The target is a BON domain-containing protein from Actinomycetota, and the sequence shown may be one domain of it. The binder is a nanobody, and its residues are numbered sequentially along the chain.

Target sequence: MHAVAEPPVTPTPVGAEELVRPVLDQRRVVVRLRDGETILVGGSPSYEDALVLAQKTILELGDVGEGEWPMLGDRFVNPDAIVSVDVLRWT

Starting nanobody sequence: QVQLQESGGGLVQPGGSLRLSCAASGRTISGYLASWFRQAPGKEREFVAVANASGRLAFYADSVQGRFTVSRDDAKNTVYLQMNSLKPEDTAVYYCAIEGGLLRGNLESYWGQGTQVTVSA

The site centers on a target helix running from V52 to D63, flanked by strand residues V31, I39 and V41 and loop residues V64, P70, M71 and L72. It mixes greasy side chains (L53, L59, L61) with charged ones (K56, E60, D63), so a binder must satisfy both. In the starting model, E99 in CDR3 formed a salt bridge with the target's K56, and L103 lay against E60, L61, P70 and L72.

Everything below is computed, not measured: the structures are models, and each change in binding is read from how a structure prediction model scored that variant's interface.

## Step 1: L33→R and N52→L

The mutations fell in CDR1 (L33→R) and CDR2 (N52→L). L33 had rested against the target's K56 and E60. N52 had touched L59 and D63, with H-bonds to D63 and to the backbone of L59. Predicted affinity was lower, so the starting design stayed the working design. The model placed neither new side chain reliably. Leucine's side chain cannot H-bond, so the loss of N52's polar contacts may have contributed, but the pair cannot be separated.

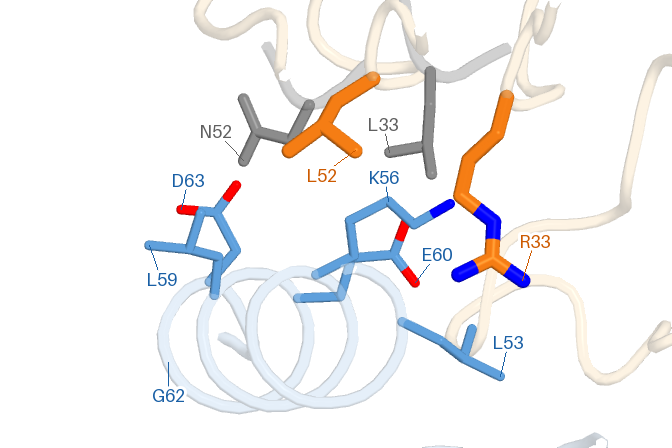
L33→R and N52→L near target residues K56, L59, E60 and D63, with the old side chains gray, the new ones orange and the target's residues blue. Only one of the repeated predictions is pictured each time, with dashes for its possible hydrogen bonds; the text goes by what most predictions agree on, which may be fewer bonds.

## Step 2: A51→F and A58→L

Both mutations enlarged small CDR2 alanines that had only grazed the target's L59. Together they were expected to reduce affinity, and the working design was kept. Neither new side chain had a dependable position. The added bulk was perhaps hard to fit.

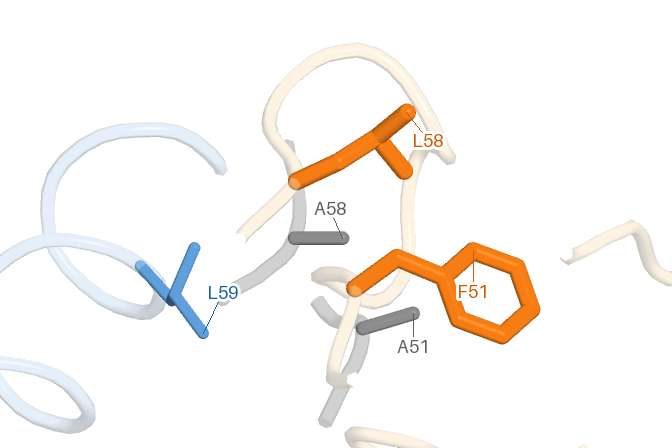
A51→F and A58→L beside target residue L59.

## Step 3: F59→R and L102→V

F59, in CDR2, had lain against the target's Q55, I58 and L59. L102, in CDR3, had given E60 a backbone H-bond. Predicted affinity was essentially unchanged, and the working design was not replaced. R59 still covered Q55 and L59, while V102 kept the backbone H-bond and reached V41 and L53. The binder also shifted, bringing F47 against V52 and giving G101 a backbone H-bond to E60. Gains and losses may have roughly cancelled.

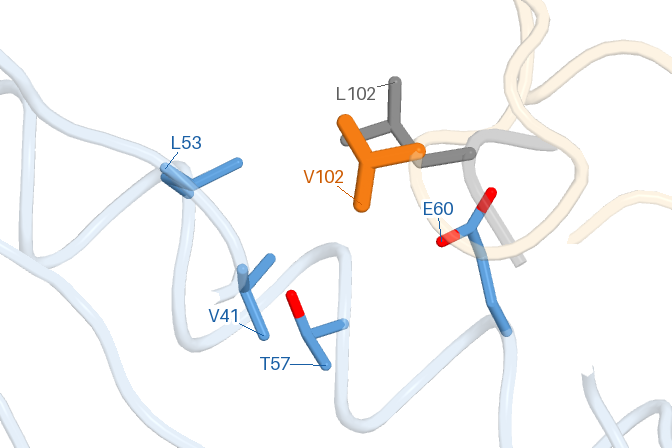
L102→V near target residues V41, L53, T57 and E60.

## Step 4: L33→H and A53→R

L33 again had its contacts with the target's K56 and E60. A53, in CDR2, had made a backbone H-bond to D63. The pair was predicted to impair binding, so it was not carried forward. Neither replacement was placed with confidence. Arginine's positive charge might have been expected to suit acidic D63, but any such attraction was evidently not enough.

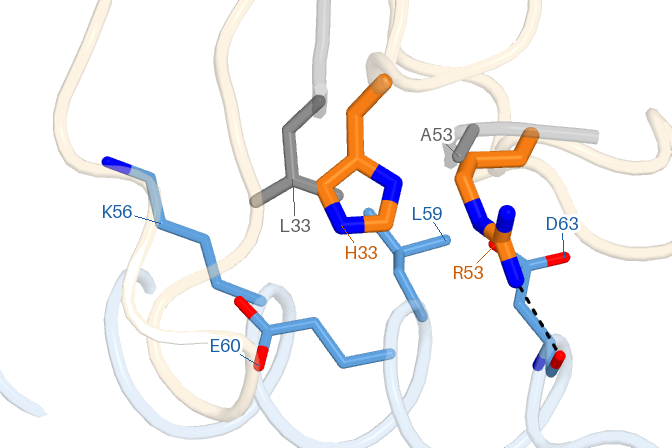
L33→H and A53→R near target residues K56, L59, E60 and D63.

## Step 5: L33→Y and A58→V

This step put an aromatic ring where L33 had met the target's K56 and E60, and a modestly larger side chain where A58 had grazed L59. The modelled interface deteriorated, and the working design stood. The new contacts could not be read reliably. Extra size at both positions may have been awkward, though neither mutation was isolated.

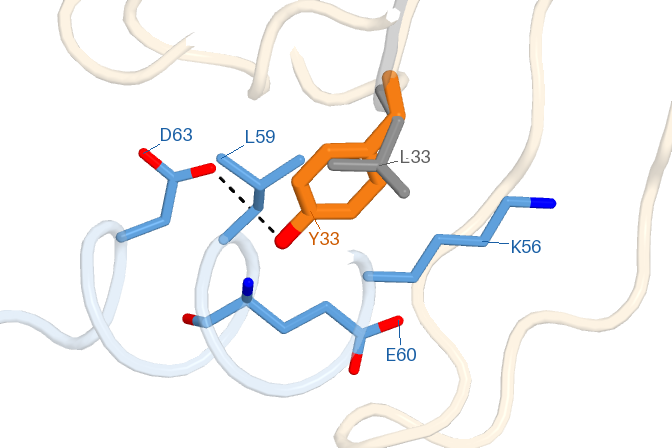
L33→Y near target residues K56, L59, E60 and D63.

## Step 6: S54→L

This was a single mutation in CDR2. S54 had H-bonded to the target's D63 through both its backbone and its side chain. The change was predicted to improve binding, and S54→L entered the working design. L54 kept the backbone H-bond and rested against D63 in place of the side-chain H-bond. The pose shifted: F47 met V52 and L102 met V41, while F59 lost I58 and L59. Greater nonpolar contact is a likely reason.

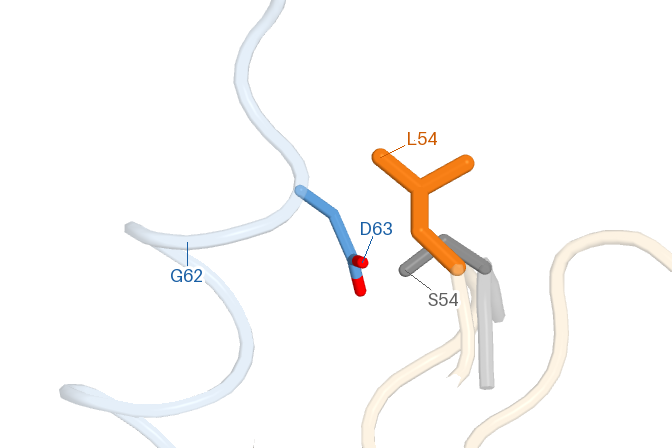
S54→L near target residues G62 and D63.

## Step 7: L102→I and S109→I

In the working design, L102 touched the target's V41 and held its backbone H-bond to E60. S109, also in CDR3, only brushed A5. Predicted affinity rose, and both mutations were carried forward. I102 kept the same two interactions, while I109 had no lasting contact with the target. The contacts do not explain the gain.

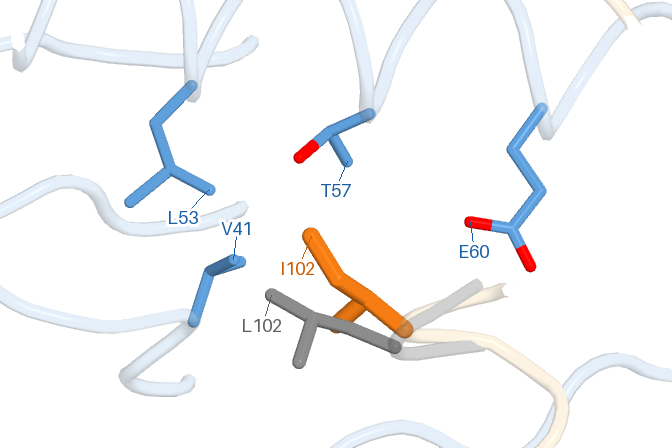
L102→I near target residues V41, L53, T57 and E60.

## Step 8: L33→Y and V50→L

L33 now leaned on the target's K56 alone, and V50, in CDR2, covered K56 and L59. The pair was expected to reduce affinity, leaving the working design in place. Y33 did gain contact with E60 and an H-bond to D63, L50 kept its predecessor's contacts, and G100 gained a backbone H-bond to K56. However, the binder moved. N52 lost its H-bond to the backbone of L59 and its packing against D63, and A53 lost its backbone H-bond to D63. Those losses probably outweighed the gains.

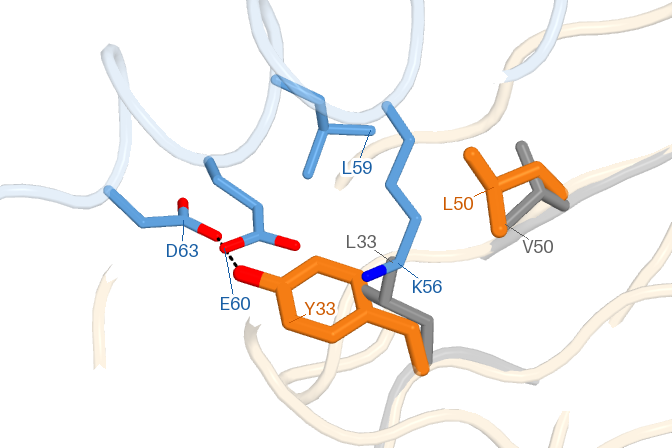
L33→Y and V50→L near target residues K56, L59, E60 and D63, with the old binder laid onto the new pose.

## Step 9: G101→I

Tried alone, this mutation put a branched, greasy side chain on a CDR3 glycine that had grazed the target's E60. Predicted affinity fell sharply, and the glycine was kept. I101 had no trustworthy position. The loop, as it then stood, may not have had room for the bulk.

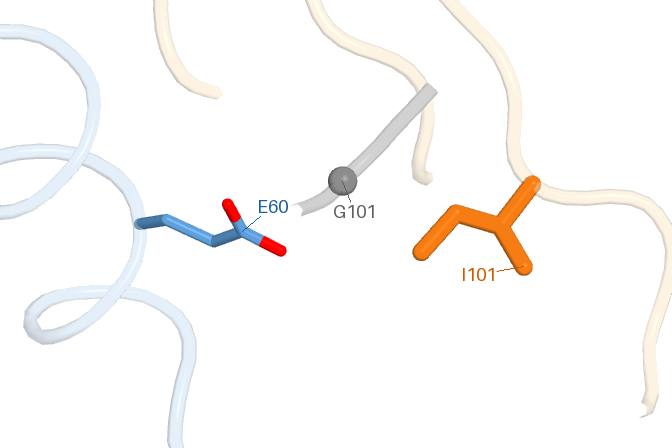
G101→I near target residue E60, with the variant laid onto the earlier design's pose.

## Step 10: F59→I and I102→L

F59 now lay against the target's V52 and Q55. I102 touched V41 and held the backbone H-bond to E60; its mutation restored the original leucine. The modelled interface deteriorated badly, and the working design was unchanged. I59 met Q55 and L59, while L102 kept the H-bond but lost V41. That loss fits the direction of the result but seems too small to explain its size.

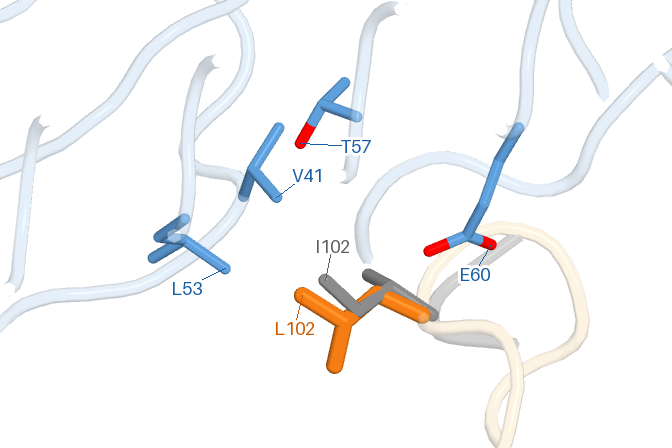
I102→L near target residues V41, L53, T57 and E60.

## Step 11: N52→H and L57→I

N52 still touched the target's L59 and D63 and H-bonded to D63 and the backbone of L59. L57, also in CDR2, sat against L59. This pair was predicted to impair binding severely, so neither mutation was kept. With no reliable placement for either residue, the contacts cannot show why. Histidine is bulkier than asparagine and may have fitted poorly.

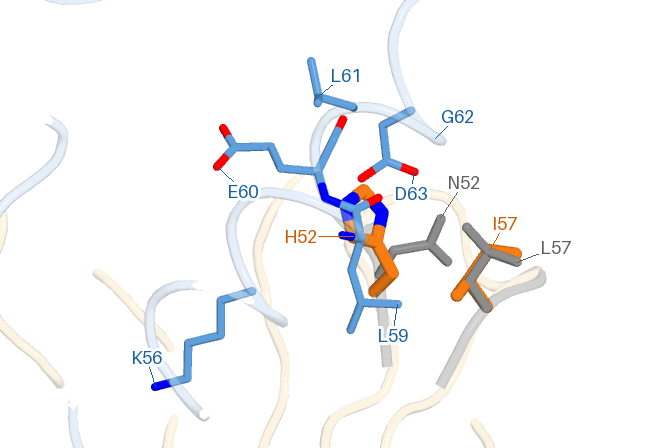
N52→H and L57→I near target residues K56, L59 and D63, with the variant laid onto the earlier design's pose.

## Step 12: L57→Y and R104→H

L57 covered the target's L59, and R104, in CDR3, grazed E60. Predicted affinity was far lower, and the working design survived. Y57 kept L59 and added G62, while H104 only skimmed E68 and M71. The pose shifted, but these contacts do not account for so large a drop.

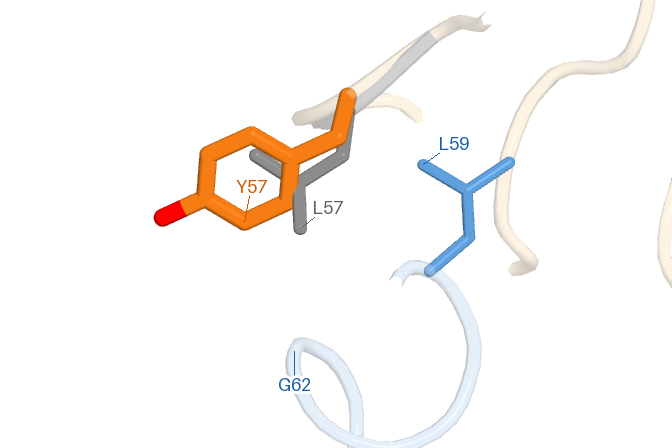
L57→Y near target residues L59 and G62.

## Step 13: L57→N and L107→G

L57 again started against the target's L59. L107, in CDR3, had no lasting target contact. The pair was predicted to improve binding, and both mutations joined the working design. N57 merely grazed L59, and G107 touched nothing consistently. After a shift, R104 gained a backbone H-bond to E60, but L103 lost P70 and its backbone-to-backbone H-bonding with M71. The contacts give no clear reason for the improvement.

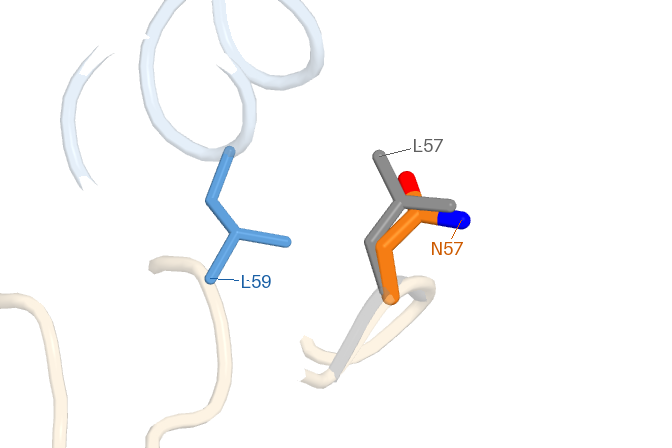
L57→N near target residue L59, with the old binder laid onto the new pose.

## Step 14: A53→N and G107→L

A53 supplied its backbone H-bond to the target's D63. G107 made no lasting contact, and its mutation restored the original leucine. Predicted affinity dropped steeply, and the working design stayed. N53 kept the backbone H-bond, and L107 still lacked a stable partner. I102 gained L53 and L103 gained P70, but R104 lost its backbone H-bond to E60. That loss alone hardly explains the size of the fall.

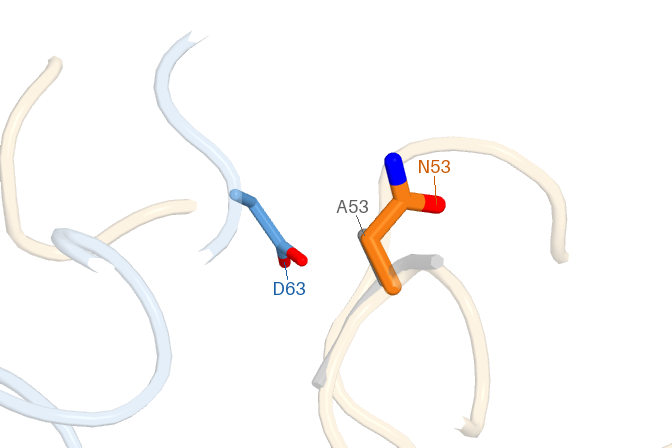
A53→N near target residue D63.

## Step 15: A53→K and G100→N

A53 held the same backbone H-bond to the target's D63, while G100, in CDR3, had no stable contact. The pair was expected to reduce affinity and was left behind. K53 nevertheless formed a salt bridge with E60, covered D63 and kept the backbone H-bond; N100 grazed E60. The pose moved and R104 lost its backbone H-bond to E60, a possible part of the cost.

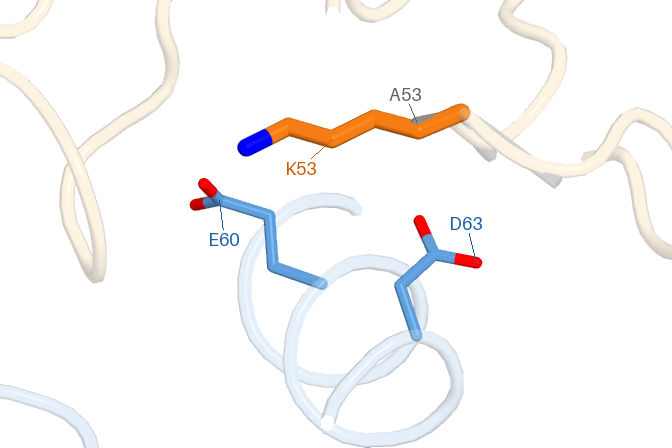
A53→K near target residues E60 and D63.

## Step 16: A53→H and G101→R

The old residues offered a backbone H-bond to the target's D63 (A53) and a glancing touch on E60 (G101). The modelled interface deteriorated greatly, and neither mutation was adopted. Neither side chain could be located dependably. Both replacements are much larger than the originals, so crowding is plausible.

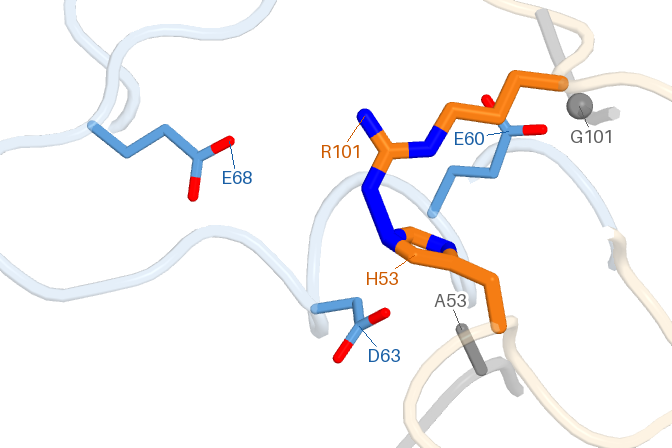
A53→H and G101→R near target residues E60, D63 and E68.

## Step 17: L103→M and G107→S

L103 lay against the target's T57, E60, L61 and L72 and made a backbone H-bond to E60. G107 had no stable contact. Predicted affinity was much lower, and the working design held. M103 kept the H-bond but moved to E60, V64, E68 and P70, and S107 remained without a partner. I102 left V41 for E60, L61 and L72. L54 and R104 lost their backbone H-bonds to D63 and E60, which may have weakened the interface.

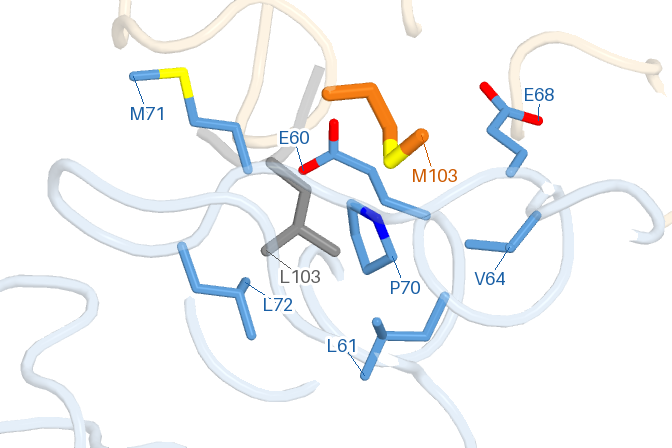
L103→M near target residues E60, L61, V64, P70 and L72.

## Step 18: R56→N and G101→I

R56, in CDR2, had no lasting target contact, and G101 grazed the target's E60. This G101 mutation had been tried in Step 9, before positions 57 and 107 changed. This time predicted affinity was higher, and both mutations were carried forward. I101 covered L53, K56, T57 and E60 and gave E60 a backbone H-bond; N56 touched nothing consistently. F47 gained K56, N57 regained firm contact with L59, and I102 gained L61, while L103 lost L72 and R104 lost its salt bridge with E68. The new greasy contact around I101 probably helped, though R56→N may have contributed.

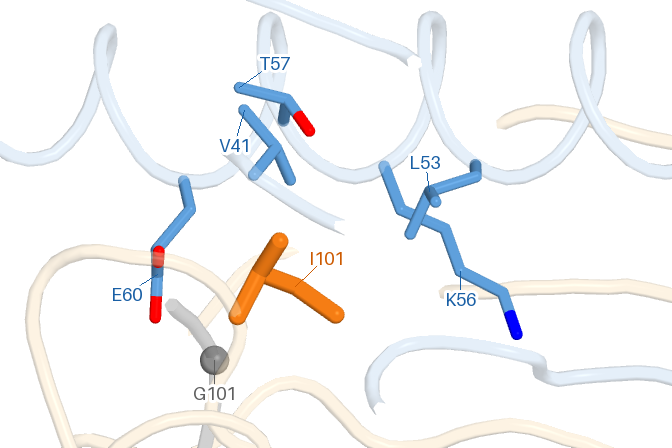
G101→I near target residues L53, K56, T57 and E60.

## Step 19: L33→G and N52→T

L33 rested against the target's K56 and E60, and N52 touched L59 and D63 and H-bonded to D63. Together the mutations were predicted to impair binding severely, so the working design did not change. The model gave neither new residue a dependable position. Glycine has no side chain with which to replace leucine's contacts, a likely part of the loss.

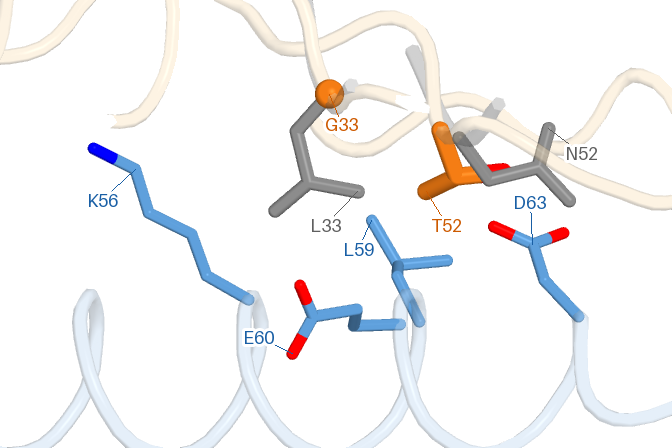
L33→G and N52→T near target residues K56, L59, E60 and D63, with the variant laid onto the earlier design's pose.

## The final design and its lessons

The best design was the one reached in Step 18, carrying S54→L, L102→I, S109→I, L57→N, L107→G, R56→N and G101→I. Its predicted affinity was far higher than the starting design's.

Final nanobody sequence: QVQLQESGGGLVQPGGSLRLSCAASGRTISGYLASWFRQAPGKEREFVAVANALGNNAFYADSVQGRFTVSRDDAKNTVYLQMNSLKPEDTAVYYCAIEGIILRGNGEIYWGQGTQVTVSA

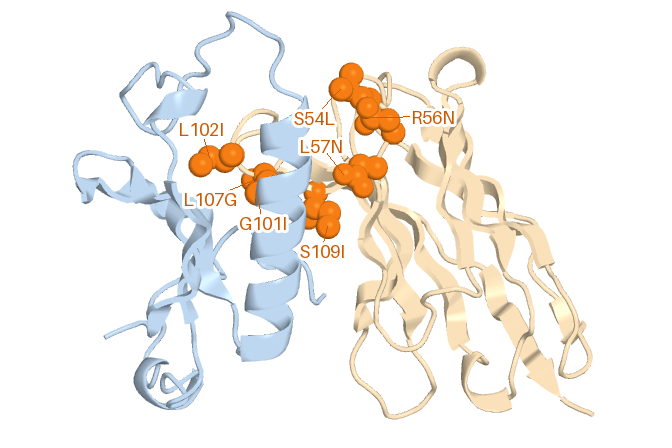
The whole final complex, with the target pale blue, the binder pale orange and the side chains that differ from the start shown as orange spheres.

The predictions favor a greasy CDR3 ridge against the target's helix and nearby loops. I101, I102 and L103 supplied it, each also giving E60 a backbone H-bond. Isoleucine at 101 depended on its surroundings: alone it did badly early on, then did well alongside R56→N in a changed background. Methionine at 103 appeared only in a losing pair. E99, never varied, paired its negative charge with K56.

In CDR2, L54 has the clearest support, because its mutation was tested alone. N52 is best kept as a small polar partner for D63; leucine, histidine and threonine all appeared in losing pairs. A53 is best left small, since arginine, asparagine, lysine and histidine all accompanied losses, even when lysine gained a salt bridge. At 57, asparagine came with a gain, while isoleucine and tyrosine came with large losses. In CDR1, L33 is best kept, as arginine, histidine, tyrosine and glycine never accompanied an improvement.

Most of these mutations were paired, so those verdicts remain provisional. The predictions advise against bulk at A51 and A58, against trading L33's greasy contact for charge or polarity, and against judging a mutation by one new contact while the rest of the interface shifts.